The problem here is to hold a surface that offers little grease and a great deal of polarity. A small hydrophobic patch of alanine and leucine sits among histidines, threonines and acidic side chains, with strand edges and loops exposing backbone groups that want hydrogen-bond partners. A binder has to fill the patch without crowding it and also answer the charges and polar groups around it. The target is a Kef-type potassium/proton antiporter accessory protein of the CPA2 family, from Methylophilaceae, and the sequence shown may be only one domain of it. The binder is a nanobody, numbered sequentially along its chain.

Every structure and outcome described here was computed by a predictive model, and none has been tested at the bench.

Target: MVKHRVLVVMAHPMLESSRVNRALLDAAQGCEGIQVHDLYTHYPEQMIDVAHEQALVDTHDILVFQHPMYWYSCPALLKSWFDSVLSYGWAYGGSANKLSEKAWVHTVSTGGSERVYQRRGYNCFSIAELLRPFEQTARLCGMRYLQPFLVQSADTLSDETLQEYAASYAAWLDGLAKGSWPPQVDSLQSEEAHYLAPADGAGAS

Starting nanobody: QVQLQESGGGLVQAGGSLRLSCAASGSVLSKDVMGWYRQAPGKQREFVAISASRATHIAGSVKGRFTISRDNAKNTVYLQMNSLEPEDTAVYYCNVETSTRRYWGQGTQVTVSA

Here is the predicted structure of the unmutated complex.
Amino acid sequence: MVKHRVLVVMAHPMLESSRVNRALLDAAQGCEGIQVHDLYTHYPEQMIDVAHEQALVDTHDILVFQHPMYWYSCPALLKSWFDSVLSYGWAYGGSANKLSEKAWVHTVSTGGSERVYQRRGYNCFSIAELLRPFEQTARLCGMRYLQPFLVQSADTLSDETLQEYAASYAAWLDGLAKGSWPPQVDSLQSEEAHYLAPADGAGAS
Amino acid sequence: QVQLQESGGGLVQAGGSLRLSCAASGSVLSKDVMGWYRQAPGKQREFVAISASRATHIAGSVKGRFTISRDNAKNTVYLQMNSLEPEDTAVYYCNVETSTRRYWGQGTQVTVSA
Repeated sequence: MVKHRVLVVMAHPMLESSRVNRALLDAAQGCEGIQVHDLYTHYPEQMIDVAHEQALVDTHDILVFQHPMYWYSCPALLKSWFDSVLSYGWAYGGSANKLSEKAWVHTVSTGGSERVYQRRGYNCFSIAELLRPFEQTARLCGMRYLQPFLVQSADTLSDETLQEYAASYAAWLDGLAKGSWPPQVDSLQSEEAHYLAPADGAGAS
Repeated sequence: QVQLQESGGGLVQAGGSLRLSCAASGSVLSKDVMGWYRQAPGKQREFVAISASRATHIAGSVKGRFTISRDNAKNTVYLQMNSLEPEDTAVYYCNVETSTRRYWGQGTQVTVSA
């Protein structure tokens, strides 16, 4: 039973050239309870209609940002969407509470493998670390930040593996709509949980 | 390949009501977004309302006076406008949004006299 309204905000400037993001988007469009909104196709001149986008957000409970990892972040139009749509007095600041308790989650594709996104890999940082500005943005807006759906090594996936990812994505989106959510991510709580109490300060106390 | 036909506009005195209709034909799905915008003379087109994902959103300037509804069997969206004010005078445009495109109607004139 569908319980939550899910908006998939798709941001890929060259979607036709992305096997992975096309397959994921096709899977999303086949899901009940999932609304797909393709930013680059809606805004070819990149002039975002802020009132419209805020109305779309208001009519949904879960925002899924589907995009490739571009320069350790997201494509430019999606960043522009955050900058203009998440305005002061609406998304945060003053008495704003329009986004409170809505969920924020990413669907991210990368060319690099998981191996590359770690301390000893080429990119040095995990995907979770690189997505931290988004985690903080969601936190500021009072939203629940959820564990992302990741598709790595995107350019080298076999057709069979890609179809497995597409099926997994459809199931994952269906879970979002039905209240079966991935874990909430709170990197500050995780770091505090690993904090060791200061050494006994007998000489300092 | 979505075609929109608006109706219901006209002249009305302040305090009156009008109901706008917009019938969509072509490749429109029940989950596509349907809505209304308006444009007053010399002003930019302004958001009025949408119906999306079993929910609605009404612009703050007309909240409490305007309501939006939709009949998915007829691919038709309605805008009920009550307590009309001269400031509501505008051309009202129907909008259908698929995942990739927004389609616009030709518009219907609403004129509210003092």

In the starting model, the binder's Ile50, in CDR2, lay against the target's Ala55, Leu56 and Thr59, while Phe47, from the framework, covered Ala51 and Ala55. Around this core, the binder's Arg102 formed a salt bridge with the target's Asp49, and its Ser99 hydrogen-bonded to Gln29, Asp38 and His42. This design was the first parent. Each round swapped two binder residues at once, so an outcome belongs to the pair unless another round separates them.

The first round combined His57Tyr in CDR2 with Thr100Ser in CDR3. Computed binding went down sharply, and the parent stayed. His57 had rested against the target's Ala55 and Asp58 and hydrogen-bonded to Asp58, while Thr100 had covered Thr41. The new pair gave no dependable placement, so its contacts cannot be read. Tyrosine's greater bulk may have suited the space beside Asp58 poorly.

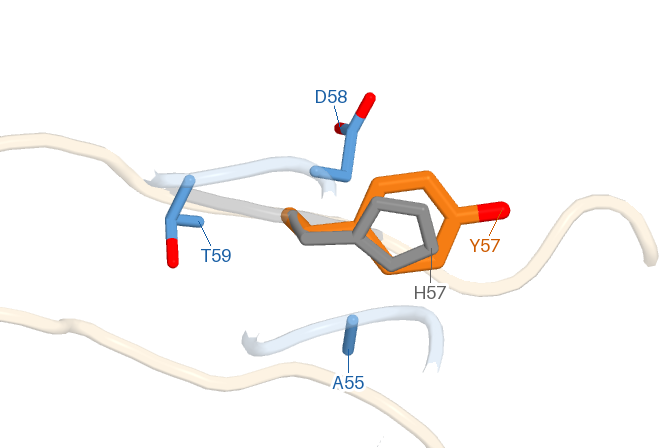
His57Tyr laid onto the earlier design's pose, near the target's Ala55, Asp58 and Thr59, with the old side chain in gray, the new one in orange and the target's residues in blue. Here and below, any dashes link polar atoms that lie close in one sampled model; the discussion ignores those that don't recur across predictions.

Next came Ala52Pro and Arg54Lys, both in CDR2. Computed binding went down, so neither was kept. Pro52 gained contact with the target's Thr59 and His60, which Ala52 had only grazed, and Lys54 touched Arg5 as lightly as Arg54 had. Elsewhere, Lys31 lost its backbone hydrogen bond to Gln35, Tyr37 lost its bond to Asp49, and Ser53 moved off Arg5. Proline's rigidity may have disturbed the neighboring contacts.

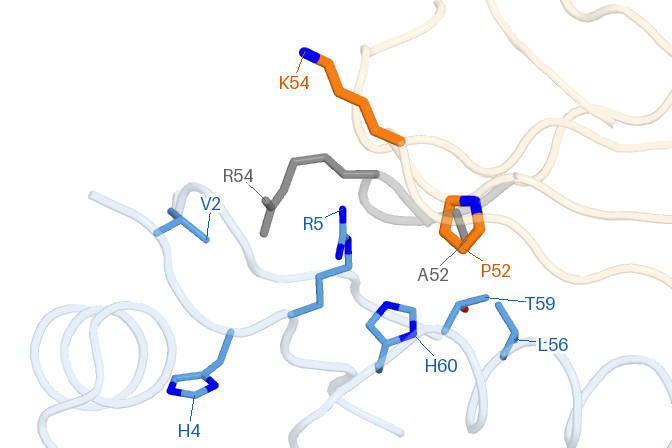
Ala52Pro and Arg54Lys, near the target's Val2, His4, Arg5, Leu56, Thr59 and His60.

The third round paired Ala52Asn in CDR2 with Ser99Gln in CDR3. There was a steep drop in computed binding, and the parent was unchanged. Ser99 had been well occupied: its side chain hydrogen-bonded to the target's Gln29 and touched Val36, while its backbone bonded to Asp38 and His42. No reliable pose emerged for the variant. Glutamine is much larger than serine and may not have fitted in so closely engaged a spot.

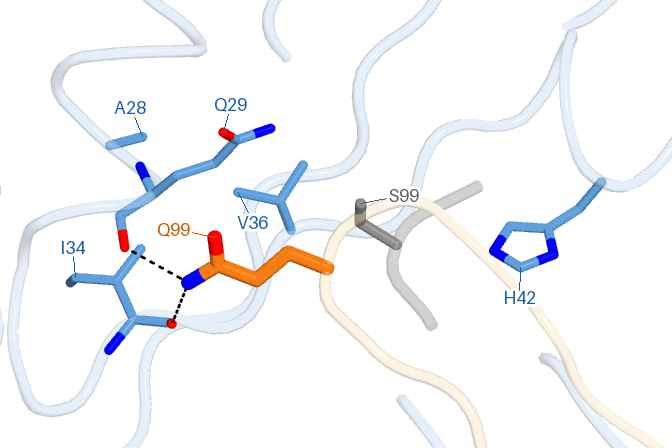
Ser99Gln, near the target's Ala28, Gln29, Ile34, Val36 and His42.

Glu97Leu and Thr98His, neighbors in CDR3, were tried together. Computed binding fell a long way, and both were dropped. Glu97 had hydrogen-bonded to the target's His37 and His52 and lain against His42 and His52; Thr98 had offered His42 a backbone hydrogen bond. The model could not place the variant with confidence. Leucine cannot hydrogen-bond through its side chain, which may have left the histidines unanswered.

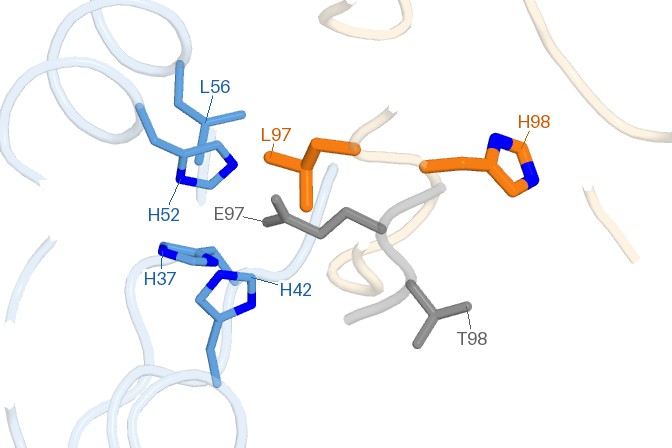
Glu97Leu and Thr98His, near the target's His37, His42, His52 and Leu56.

The following round made two CDR2 swaps, Ile50Leu and Arg54Tyr. The prediction was for weaker binding, and the parent held. Leu50 still covered the target's Ala55 and Leu56 but lost Thr59. Tyr54 settled against Arg5 and Gly33, where Arg54 had made only slight contact. Meanwhile Ser53 lost its contacts with Arg5 and His60, perhaps because the bulky tyrosine next door crowded it.

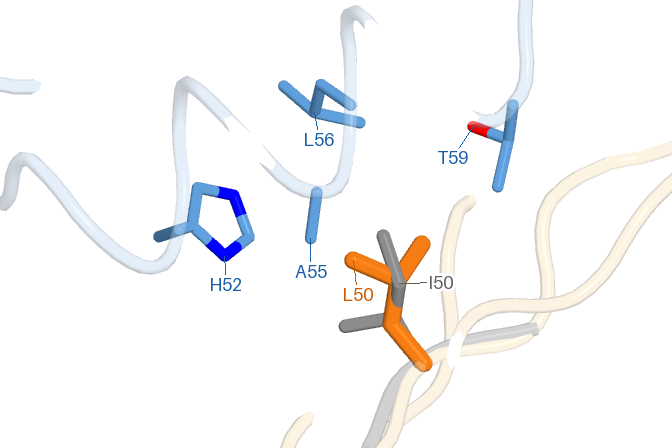
Ile50Leu, near the target's His52, Ala55, Leu56 and Thr59.

Thr56Gln in CDR2 then joined Thr100Tyr in CDR3. Computed binding went down again, and neither swap was carried forward. Gln56 only brushed the target's Asp58 and Thr59. Tyr100 left Thr41 for Leu25 and Asp38 and added a hydrogen bond to Gln29. Lys31 lost its backbone bond to Gln35, but Glu97 and Ser99 each gained a hydrogen bond, so the contacts alone do not explain the decline.

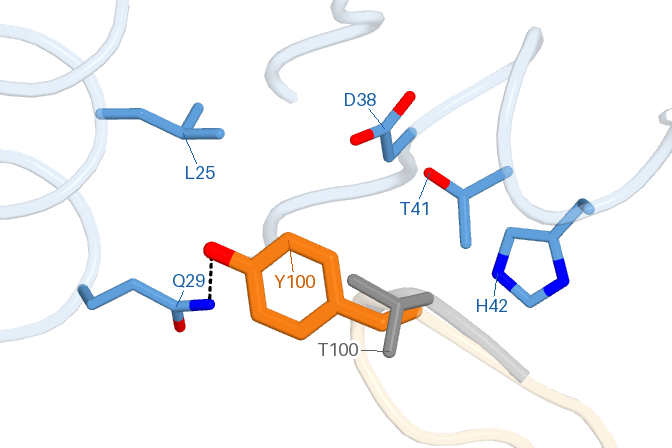
Thr100Tyr, near the target's Leu25, Gln29, Asp38, Thr41 and His42.

The seventh round swapped Ser53Asn in CDR2 and Arg101Thr in CDR3. Computed binding went up, and both changes entered the parent. Asn53 kept everything Ser53 had done, resting against the target's Arg5 and His60 and hydrogen-bonding to His60, and its side chain added a hydrogen bond to the backbone of Gly33. Asparagine's longer polar side chain plausibly made that extra bond possible. Residue 101 merely skimmed His42 before and after, so its share of the gain is unclear.

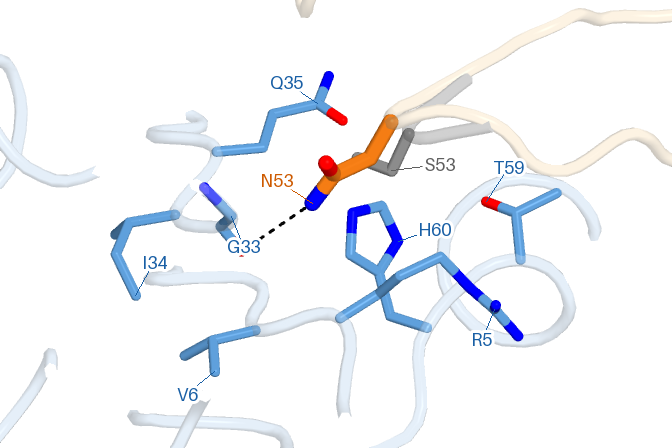
Ser53Asn, near the target's Arg5, Val6, Gly33, Ile34, Gln35, Thr59 and His60.

Against this new parent came Lys31Gln in CDR1 and Arg102Tyr in CDR3. Computed binding dropped sharply, and the parent stood. Lys31 had hydrogen-bonded to the backbones of the target's Gln29, Cys31 and Ile34, and Arg102 had held its salt bridge with Asp49. The variant had no trustworthy pose. Both swaps remove a positive charge, and tyrosine cannot replace the salt bridge, which may be part of the reason.

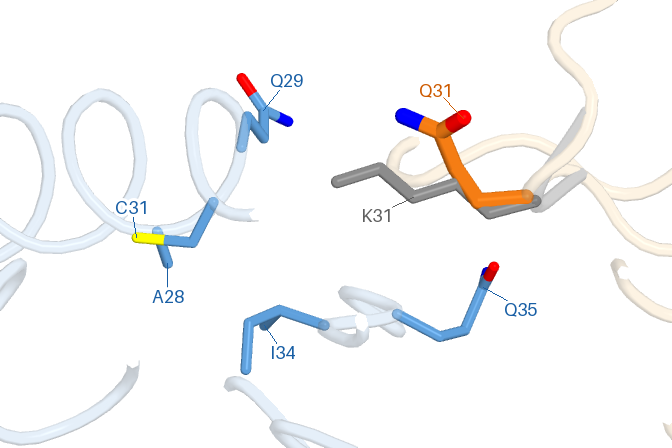
Lys31Gln, near the target's Ala28, Gln29, Cys31, Ile34 and Gln35.

Arg102Tyr returned in the next round, this time with Thr100Phe, also in CDR3. The result was another large fall in computed binding, and nothing was kept. Thr100 had covered the target's Thr41, and Arg102 had paired with Asp49. Once more the placement was too uncertain to read. Two neutral aromatic rings offer Asp49 no opposite charge, a likely weakness.

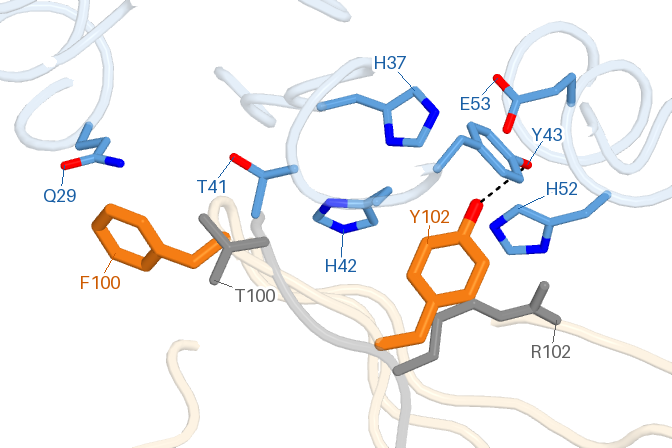
Arg102Tyr and Thr100Phe, near the target's Gln29, His37, Thr41, His42, Tyr43, His52 and Glu53.

The tenth round tested Lys31Asn in CDR1 with Glu97Tyr in CDR3. Computed binding went down, leaving the parent in place. Asn31 kept a hydrogen bond to the target's Ile34 backbone but lost those to Gln29 and Cys31. Tyr97 lay against His37, His42 and His52, yet of Glu97's three hydrogen bonds to these histidines it retained only the one to His37. Asparagine is shorter than lysine, which may account for the lost backbone bonds.

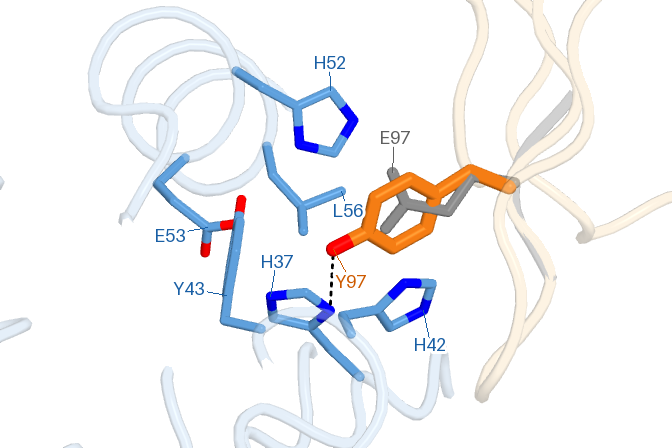
Glu97Tyr, near the target's His37, His42, Tyr43, His52, Glu53 and Leu56.

Ile50Trp in CDR2 was then combined with Thr98His in CDR3. Computed binding plunged, and both were discarded. Ile50 had filled the space over the target's Ala55, Leu56 and Thr59, and Thr98 had given His42 its backbone bond. No pose could be relied on. Tryptophan is far larger than isoleucine and may simply have been too big for the patch.

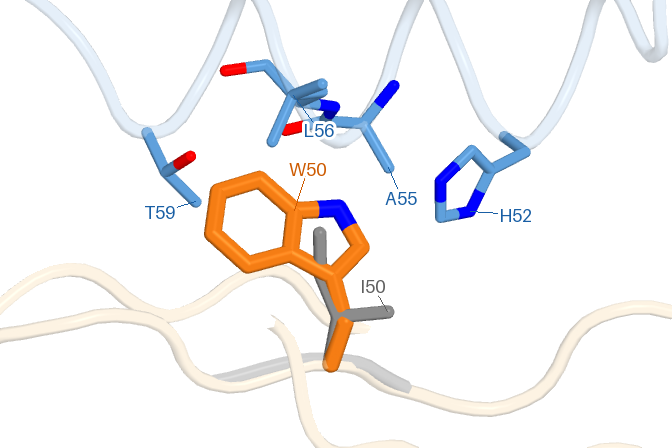
Ile50Trp laid onto the earlier design's pose, near the target's His52, Ala55, Leu56 and Thr59.

Ser99Ala and Arg102Leu, both in CDR3, made up the next round. The model predicted much weaker binding, and the parent survived. Ser99's side chain had bonded to the target's Gln29, and Arg102 had its salt bridge with Asp49. The variant's position was unresolved. Alanine has no hydroxyl and leucine no charge, so neither could supply the polar contact it replaced.

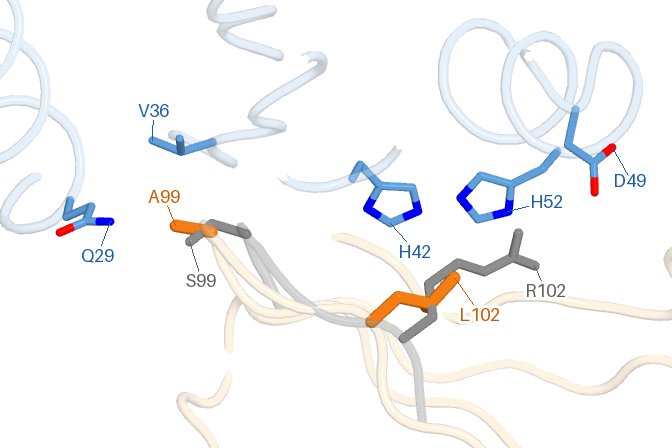
Ser99Ala and Arg102Leu, near the target's Gln29, Val36, His42, Asp49 and His52.

The thirteenth round brought Val33Pro in CDR1 and Glu97Ser in CDR3. Computed binding went up, and this pair joined the parent. Pro33 rested against the target's Gln35 and Leu56, which Val33 had only grazed. Ser97 gave up Glu97's hydrogen bonds to His37, His42 and His52, keeping just light contact with the last two. The proline's added contact may have more than offset that loss, though the pair was never separated.

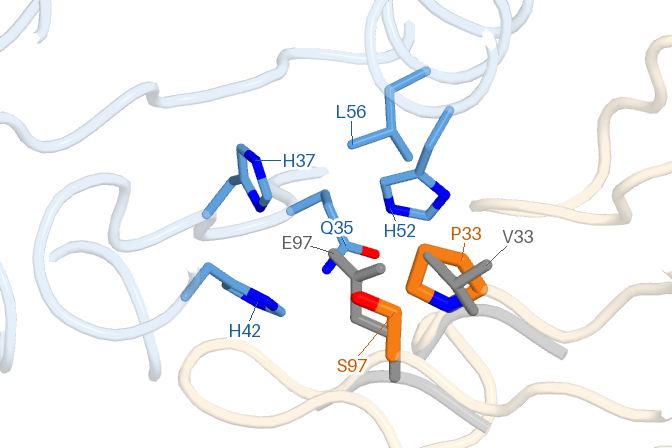
Glu97Ser and Val33Pro, near the target's Gln35, His37, His42, His52 and Leu56.

With serine now at 97, the next round tried Ser97Asp alongside Arg102Ile. Computed binding declined, and the parent was retained. Asp97 formed hydrogen bonds to the target's His42 and His52, which Ser97 had lacked. Ile102 still lay against those two histidines but had no salt bridge with Asp49, and Lys31 lost its bonds to the backbones of Cys31 and Ile34. The loss of arginine's charge may have outweighed the acid's new bonds.

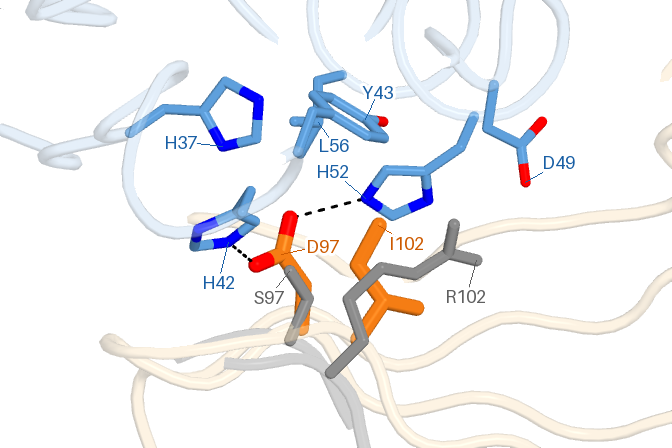
Arg102Ile and Ser97Asp, near the target's His37, His42, Tyr43, Asp49, His52 and Leu56.

Thr56Pro in CDR2 and Thr101Ser in CDR3 followed. Computed binding went down steeply, so the parent did not change. Yet both positions had only slight contact with the target, residue 56 near Asp58 and Thr59 and residue 101 near His42, and that remained nearly the same. Ala52 even gained contact with Thr59. Nothing in the contacts explains so large a fall.

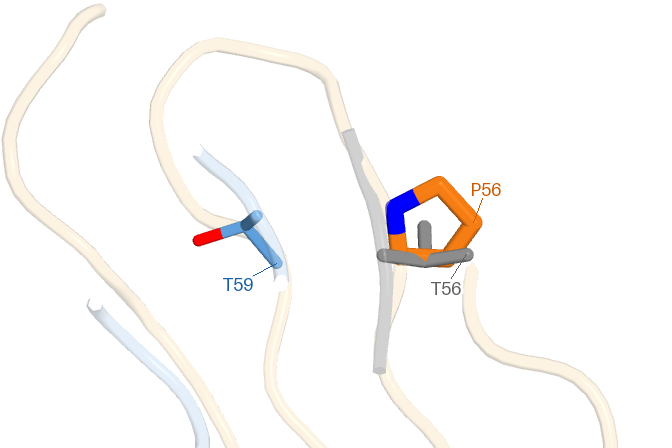
Thr56Pro, near the target's Thr59.

Ser99Asn and Arg102Gln came next, both in CDR3. Computed binding went down, and neither was adopted. Asn99 still touched the target's Val36 and kept the backbone pairing with Asp38, but the hydrogen bonds to Gln29 and His42 were gone. Gln102 found a hydrogen bond to Tyr43 while losing the salt bridge with Asp49. Glutamine is polar but neutral, so it probably could not make up for arginine's charge.

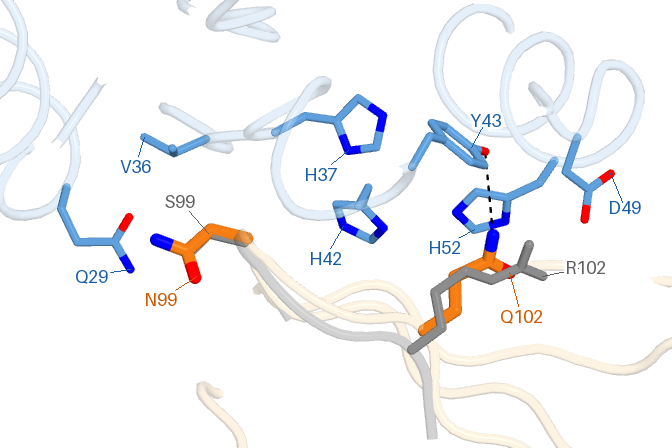
Ser99Asn and Arg102Gln, near the target's Gln29, Val36, His37, His42, Tyr43, Asp49 and His52.

The seventeenth round joined Val28Lys in CDR1 to Asn95Met in CDR3. Computed binding went up, and both swaps were kept. Residue 28 had no lasting contact with the target either way. Met95 lay against the target's His52, which Asn95 had only skimmed, and Arg102 added contact with Asp49 beyond its salt bridge. Methionine's larger, greasier side chain plausibly covers the histidine better.

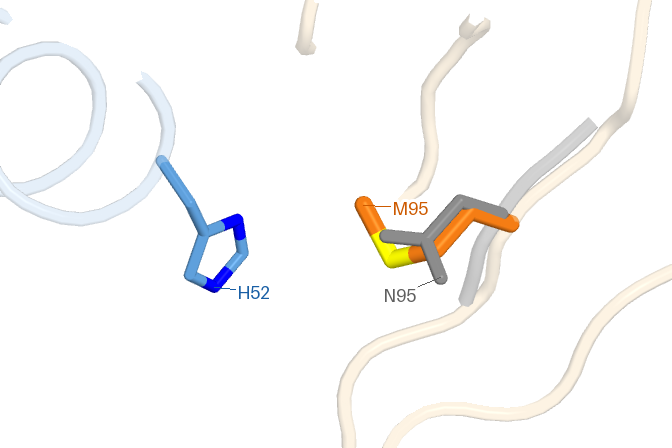
Asn95Met, near the target's His52.

That design was the best of the series, with computed binding far above the start. It carries Val28Lys, Val33Pro, Ser53Asn, Asn95Met, Glu97Ser and Arg101Thr.

Best design: QVQLQESGGGLVQAGGSLRLSCAASGSKLSKDPMGWYRQAPGKQREFVAISANRATHIAGSVKGRFTISRDNAKNTVYLQMNSLEPEDTAVYYCMVSTSTTRYWGQGTQVTVSA

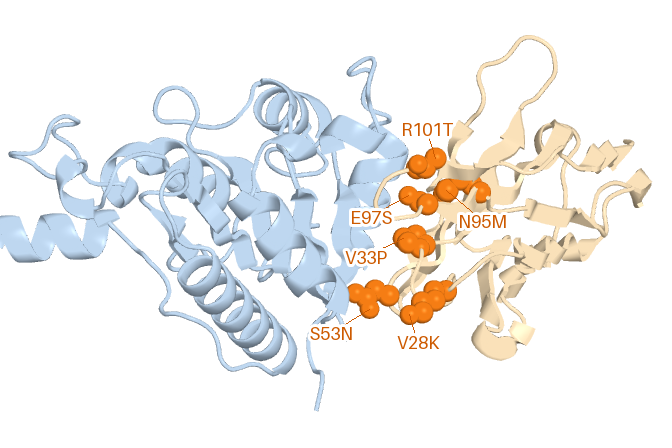
The whole complex, with the target in pale blue, the binder in pale orange and the side chains that differ from the start as orange spheres.

What, then, do the predictions favor against this target? At position 102 they favor arginine, facing the target's Asp49: tyrosine, leucine, isoleucine and glutamine all came out worse, though always with a partner swap. At 99 they favor serine, small and polar beside Gln29; glutamine, alanine and asparagine each accompanied a decline. Over the alanine-leucine patch, isoleucine at 50 outlasted leucine and tryptophan, and proline at 33 arrived with a gain.

Asparagine at 53 suits the polar corner formed by Arg5, Gly33 and His60, and methionine at 95 suits His52. Lysine at 31 is worth keeping for its bonds to target backbone, since shorter glutamine and asparagine both came with losses. Position 97 does not need an acid: serine there was part of an improvement, despite making fewer contacts.

The predictions advise against histidine at 98, which twice left the binder without a clear placement, and against large aromatics at 100, where threonine was never bettered. They also counsel caution at 52, 56 and 57, where every swap tried came with a decline. Because the swaps came in pairs, these remain leanings, best tested one residue at a time.